Edits to an antibody Fv against a Rap1a immunity protein domain

The binder covered a largely helical surface, rich in charged side chains, on a Rap1a immunity protein domain-containing protein from Hyphomicrobiales. All structures and effects described here were predicted by computation, and none was measured.

Target sequence: MCAVAPALIGMLASAPAQGRLDDTSDKRSGHGLVRACEAEQAAAASWCAAYLMGIADTLTAFGEGGHKGGLCGAAYQIEDLGETFLTWMRKHPQFLDLDMLAGASLALRERWPCR

Starting Fv: VH: QVQLVQSGAEVKKPGSSVKVSCKASGGIDDVLRISWVRQAPGQGLEWMGWIYLFSGYTNYAQKFQGRVIITADESSNTAYMELNSLKSEDTAVYYCAKGQNSDRGGGYLRGNKGLDIWGQGTMVTVSS VL: DIVLTQTPLSLPVSLGDQASISCRSSQSVLSSDGNTYFHWYLQKPGQSPKLLIYKVSNLASGVPDRFSGSGSGTDFTLKISRVEAEDLGVYFCSQTTAGYISTFGAGTKLELK

Binder residues are marked HC (heavy chain) or LC (light chain), and unmarked residues belong to the target. Numbering runs sequentially along each chain. Each candidate was compared with the parent sequence, meaning the best design up to that point.

Candidate 1. HC Leu32Pro/Gly107Lys was predicted to weaken binding sharply, and no reliable pose emerged. In CDR-H1, HC Leu32 had packed against Arg90, while HC Gly107 in CDR-H3 only grazed Gln41 and Glu83. Proline restricts the backbone and lysine adds bulk and charge, so either could have disturbed its loop. The parent sequence was kept.

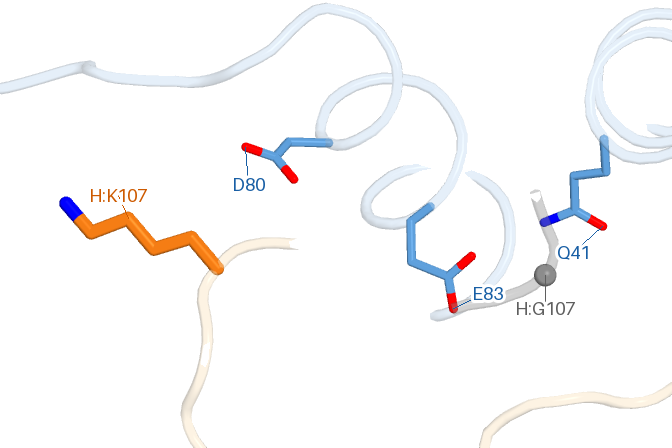
HC Gly107Lys laid onto the parent pose near Gln41, Asp80 and Glu83, with the old side chain gray, the new one orange and target residues blue. Throughout, dashed lines are the polar contacts of just the one model drawn; the discussion ignores those that don't recur across predictions.

Candidate 2. With HC Phe54Leu/LC Tyr100Phe, predicted affinity rose greatly. HC Leu54 in CDR-H2 kept the phenylalanine's contacts with Val34, Met89, Arg90 and Leu96, a mostly hydrophobic patch that a flexible aliphatic side chain may fit more easily. LC Phe100 in CDR-L3, lacking the hydroxyl, packed on Gln41 as well as Ala42. CDR-H1 gained backbone hydrogen bonds from HC Ile28 and HC Val31 to Arg90, although HC Tyr52 lost its bond to the Glu38 backbone and HC Leu109 let go of Gln41 and Ala43. Neither edit could be credited alone, and both were carried forward.

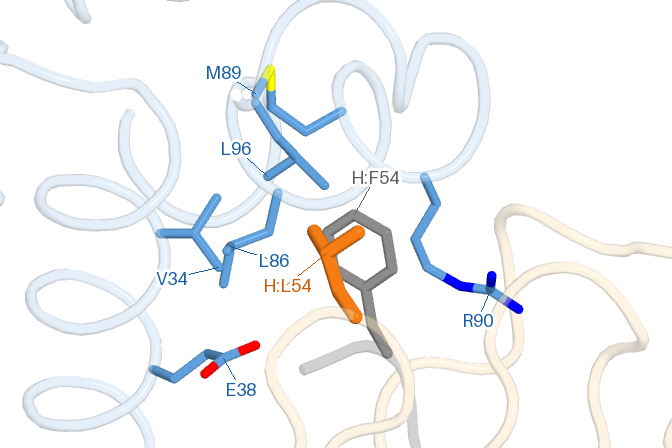
HC Phe54Leu among Val34, Glu38, Leu86, Met89, Arg90 and Leu96.

Candidate 3. HC Asp29Ser was predicted to strengthen binding. This CDR-H1 position gave up a salt bridge with Lys91 but still packed against it. Elsewhere, HC Leu54 reached Leu86, HC Ser55 hydrogen-bonded to Arg35, and HC Arg104 moved away from the like-charged Arg111. An exposed salt bridge may be worth little, and the small serine perhaps let the loops settle better. This became the parent sequence.

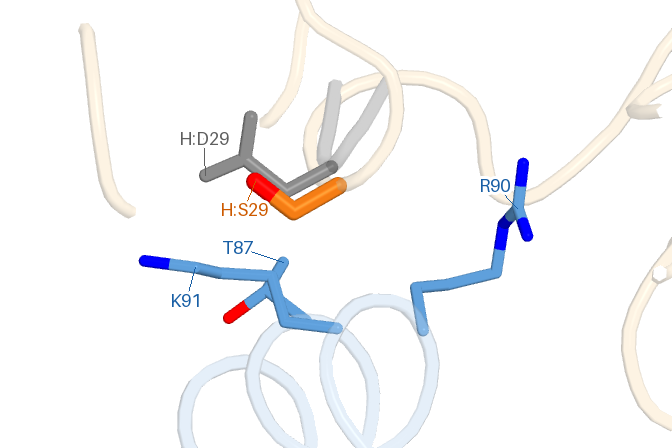
HC Asp29Ser beside Thr87, Arg90 and Lys91.

Candidate 4. The pair HC Gly106Ser/LC Ser31Asp was predicted to destabilize the complex severely, leaving its pose uncertain. Neither position, in CDR-H3 and CDR-L1 respectively, had touched the target consistently, so the contacts offered no explanation. Both edits were dropped.

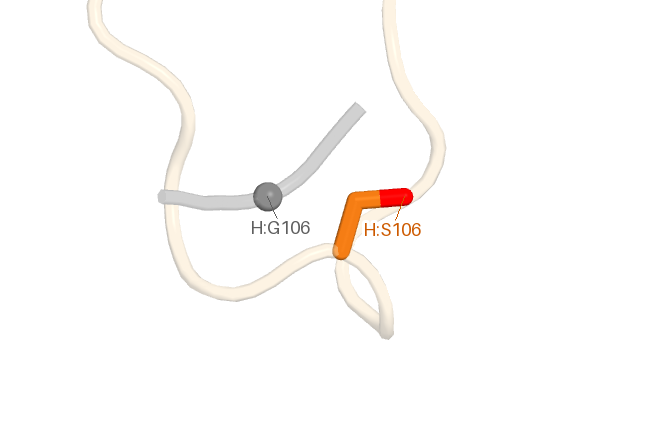
HC Gly106Ser laid onto the parent pose, with no target residue near enough to draw.

Candidate 5. Predicted affinity fell steeply with HC Ser29Lys/Arg110Lys, and the Fv could not be placed with confidence. HC Ser29 had rested on Lys91, where another positive charge might be repelled. HC Arg110 in CDR-H3 had packed on Gln77 and formed a salt bridge with Asp80; lysine keeps the charge but lacks the broad guanidinium group. Either edit could have been responsible, and neither was kept.

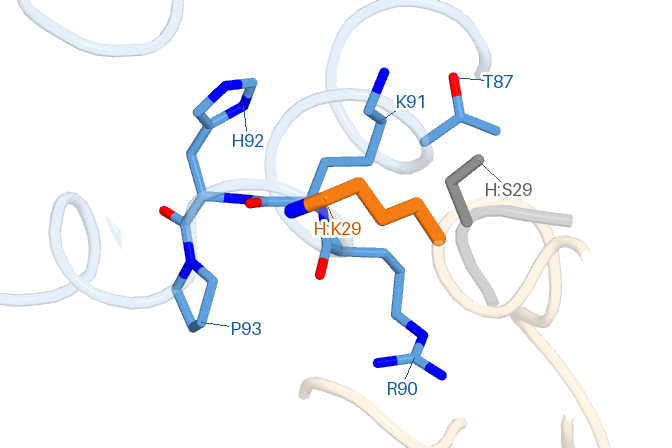
HC Ser29Lys laid onto the parent pose near Thr87, Arg90, Lys91, His92 and Pro93.

Candidate 6. LC Phe100Leu was predicted to weaken binding. The leucine retained Ala42 but no longer reached Gln41. LC Gly99 gained a backbone hydrogen bond with Ala42, while HC Ser55 lost a bond to Arg35 and HC Tyr57 lost Ala39. The phenyl ring probably covered this spot more fully, and it stayed.

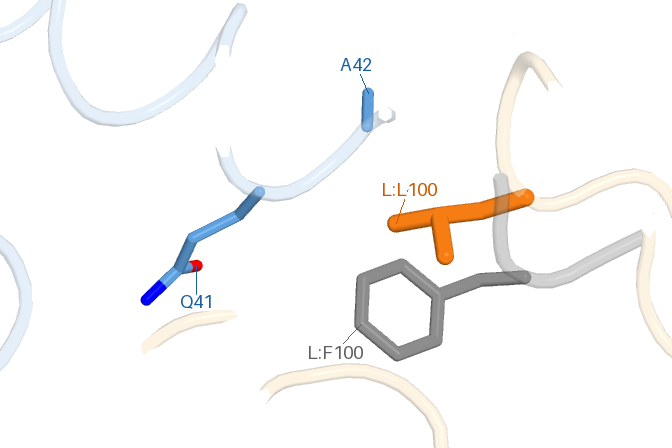
LC Phe100Leu next to Gln41 and Ala42.

Candidate 7. For HC Tyr52Ile/Ser55Gly, the prediction was a much less stable complex with no dependable pose. In CDR-H2, HC Tyr52 had packed on Glu38 and Gln41 and hydrogen-bonded to the latter, and HC Ser55 had bonded to Arg35 and Glu38. Removing both hydroxyls plausibly left this polar stretch of helix without partners. The parent sequence stood.

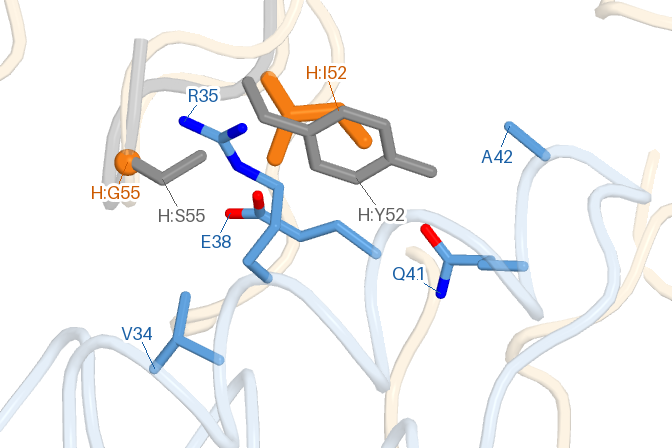
HC Tyr52Ile/Ser55Gly laid onto the parent pose beside Val34, Arg35, Glu38, Gln41 and Ala42.

Candidate 8. HC Ser29Tyr/Tyr57Leu lowered predicted affinity. HC Tyr29 touched Arg90 in addition to Lys91, but HC Leu57 in CDR-H2 held only Glu38, where the tyrosine had spanned Arg35, Glu38 and Ala39. Neighboring HC Leu53, HC Leu54 and HC Ser55 also lost contacts. Reduced coverage by CDR-H2 was a plausible cause, though the edits were not separated. Both were discarded.

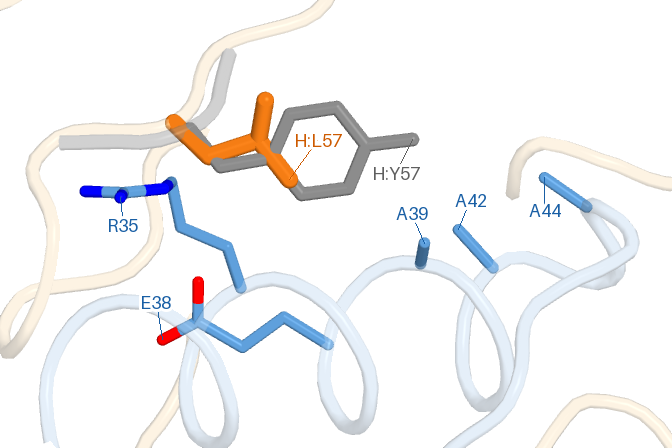
HC Tyr57Leu with Arg35, Glu38, Ala39, Ala42 and Ala44.

Candidate 9. HC Ile28Thr/LC Ala98Pro was predicted to stabilize the complex. HC Thr28 kept the backbone hydrogen bond to Arg90, and LC Pro98, like the alanine, only brushed Gln41, Ala42 and Ala43. HC Arg104 returned to the vicinity of Arg111. These contacts did not explain the gain, although proline may have stiffened CDR-L3 or threonine better suited a loop near solvent. Both edits entered the parent sequence.

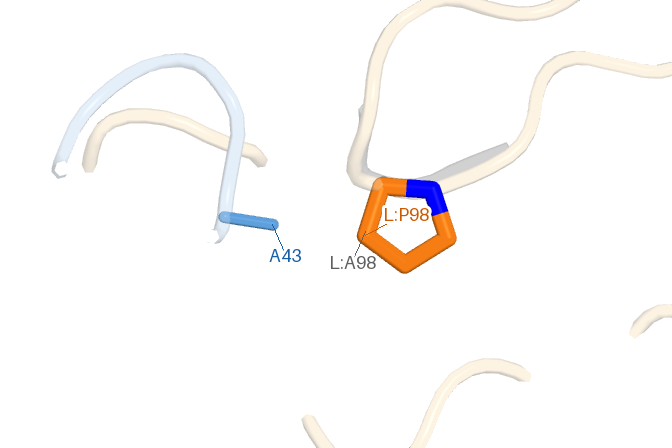
LC Ala98Pro near Ala43.

Candidate 10. Predicted affinity was essentially unchanged by HC Ser102Pro/Arg104Ser. In CDR-H3, proline gave up the backbone and side-chain hydrogen bonds that HC Ser102 had made to Glu83, while HC Ser104 removed the positive charge near Arg111. A loss and a relief may have canceled, or both may have been minor. The edits were not adopted.

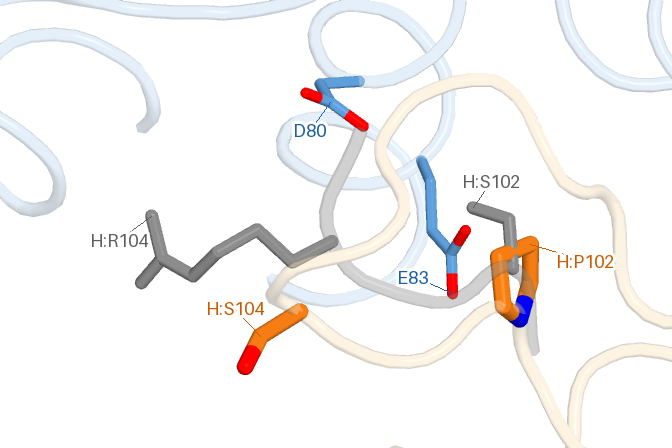
HC Ser102Pro/Arg104Ser near Asp80 and Glu83.

Candidate 11. LC Val29Leu/Ser31Asp left predicted binding about the same. Neither CDR-L1 position made a steady target contact before or after. The tolerance of LC Asp31 here cast suspicion on HC Gly106Ser in candidate 4, perhaps through lost backbone freedom, although the sequence backgrounds differed. The parent sequence was retained.

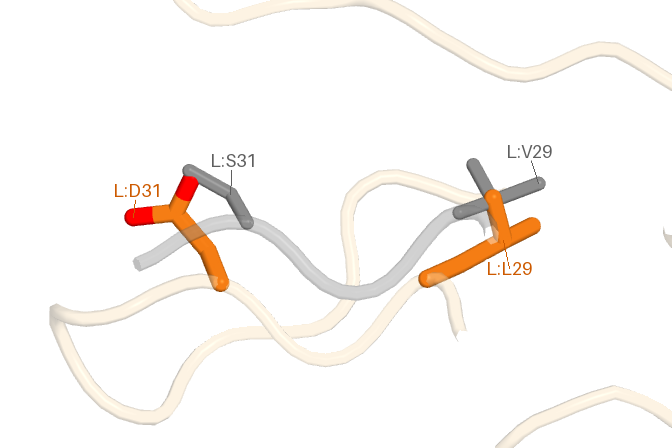
LC Val29Leu/Ser31Asp, with no target residue within drawing range.

Candidate 12. HC Gly111Lys/LC Thr96Val had no clear effect on the predicted stability of the complex. The new CDR-H3 lysine just reached Gln77 and Glu79 without forming a salt bridge, and LC Val96 in CDR-L3, like the threonine, made no lasting contact. HC Arg104 drifted from Arg111 with no evident benefit. Neither edit was carried forward.

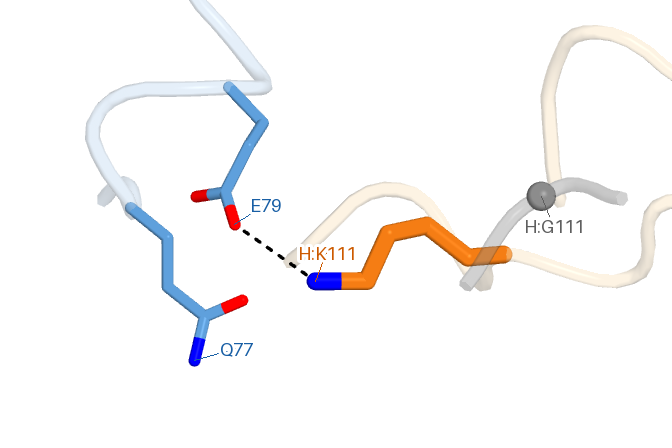
HC Gly111Lys near Gln77 and Glu79.

Candidate 13. HC Arg33Thr was predicted to weaken binding drastically, and no convincing pose remained. The CDR-H1 arginine had hydrogen-bonded to Gln41. Threonine was probably too short to do so, and the arginine's charge may also have suited the acidic residues nearby. HC Arg33 was kept.

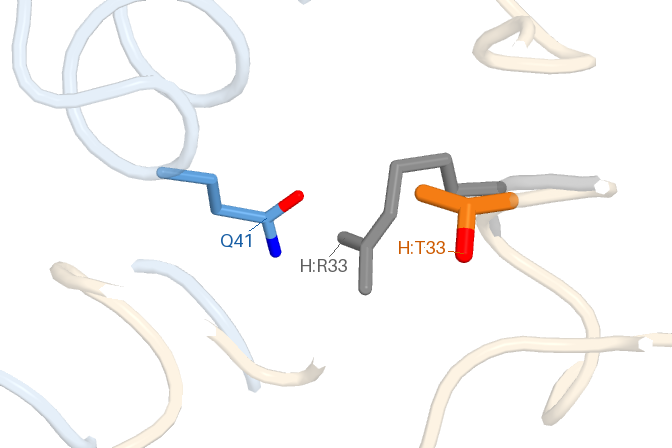
HC Arg33Thr with Gln41.

Candidate 14. With HC Tyr52Asp, predicted affinity dropped sharply and the pose became unreliable. Aspartate removed the ring that had lain on Glu38 and Gln41 and would have put a negative charge near Glu38. Since isoleucine had also fared poorly as part of candidate 7, the tyrosine's ring and hydroxyl seemed the likely requirement. The edit was rejected.

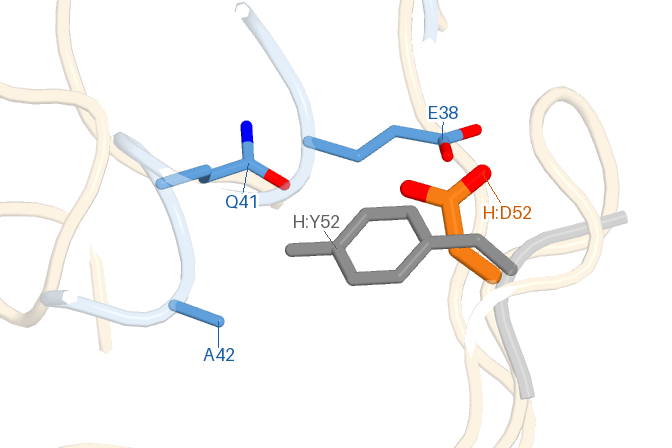
HC Tyr52Asp laid onto the parent pose by Glu38, Gln41 and Ala42.

Candidate 15. HC Tyr57Glu was predicted to destabilize the complex. The glutamate made no steady contact, even with Arg35, so the packing across Arg35, Glu38 and Ala39 vanished. HC Arg33 also lost its bond to Gln41, HC Tyr52 its packing there, and HC Trp50 its contact with Ala42. Together with candidate 8, this suggested that a broad ring here helped seat its neighbors. The tyrosine remained.

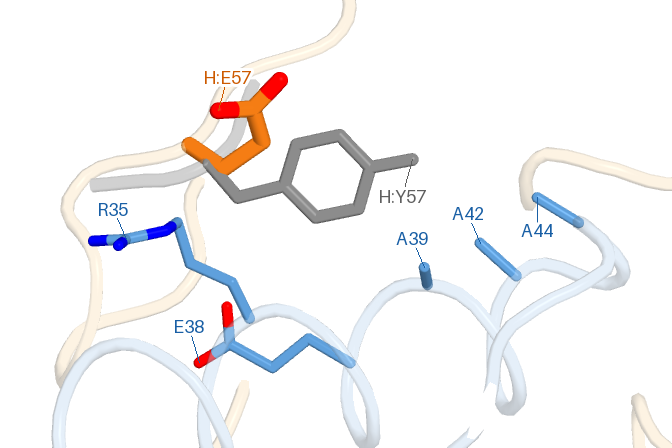
HC Tyr57Glu beside Arg35, Glu38, Ala39, Ala42 and Ala44.

Candidate 16. HC Leu32Gly/Gly107Leu produced a large fall in predicted affinity. HC Leu32 had packed on Leu86, Thr87 and Arg90, whereas glycine only skimmed Arg90. HC Thr28 and HC Val31 lost their backbone bonds to Arg90, and HC Ser29 left Lys91. HC Leu107 gained packing on Glu79. The pattern suggested that HC Leu32 anchored CDR-H1, but as in candidate 1, HC Gly107 had changed too. Neither edit was kept.

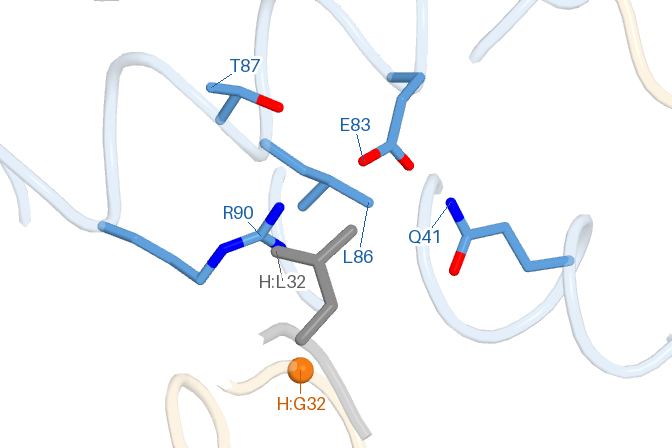
HC Leu32Gly with Gln41, Glu83, Leu86, Thr87 and Arg90.

The best design was candidate 9, carrying HC Ile28Thr/Asp29Ser/Phe54Leu and LC Ala98Pro/Tyr100Phe. It had a confidently modelled interface and was predicted to bind far more strongly than the starting Fv.

Final Fv: VH: QVQLVQSGAEVKKPGSSVKVSCKASGGTSDVLRISWVRQAPGQGLEWMGWIYLLSGYTNYAQKFQGRVIITADESSNTAYMELNSLKSEDTAVYYCAKGQNSDRGGGYLRGNKGLDIWGQGTMVTVSS VL: DIVLTQTPLSLPVSLGDQASISCRSSQSVLSSDGNTYFHWYLQKPGQSPKLLIYKVSNLASGVPDRFSGSGSGTDFTLKISRVEAEDLGVYFCSQTTPGFISTFGAGTKLELK

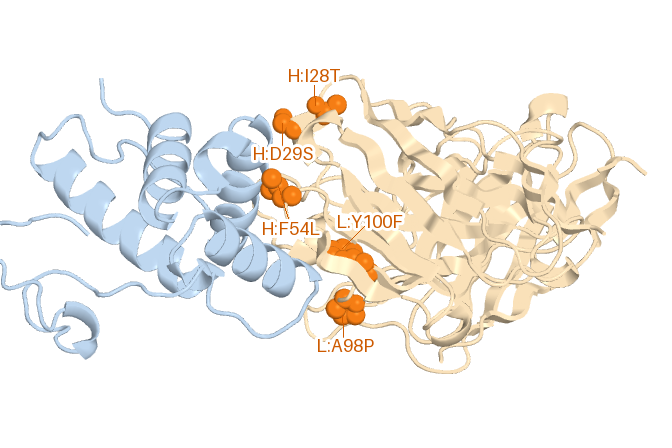
The final complex, with the target pale blue, the binder pale orange and side chains that differ from the start as orange spheres.

The predictions favored a binder that held two helical stretches of this target. Along Arg35 to Ala42, they favored aromatic side chains at HC Tyr52, HC Tyr57 and LC Phe100 and a long hydrogen-bond donor at HC Arg33, each supported by a single edit. HC Trp50 added packing and HC Ser55 added hydrogen bonds. Along Leu86 to Lys91, the favored arrangement had leucines at HC 32 and HC 54, a small neutral serine at HC 29, and CDR-H1 backbone bonds to Arg90, which framework residues HC Glu74 and HC Asn77 also engaged. The evidence for those leucines came only from paired edits.

The predictions argued against shortening HC Arg33, placing acids at HC 52 or HC 57, and trading the interface rings at HC 52, HC 57 or LC 100 for aliphatic side chains. Less directly, they advised against lysine at HC 29 or HC 110 and against replacing HC Gly106 or HC Gly107. Adding a charge near an opposite one brought no predicted gain, whereas close packing and well-placed hydrogen bonds marked the favored designs.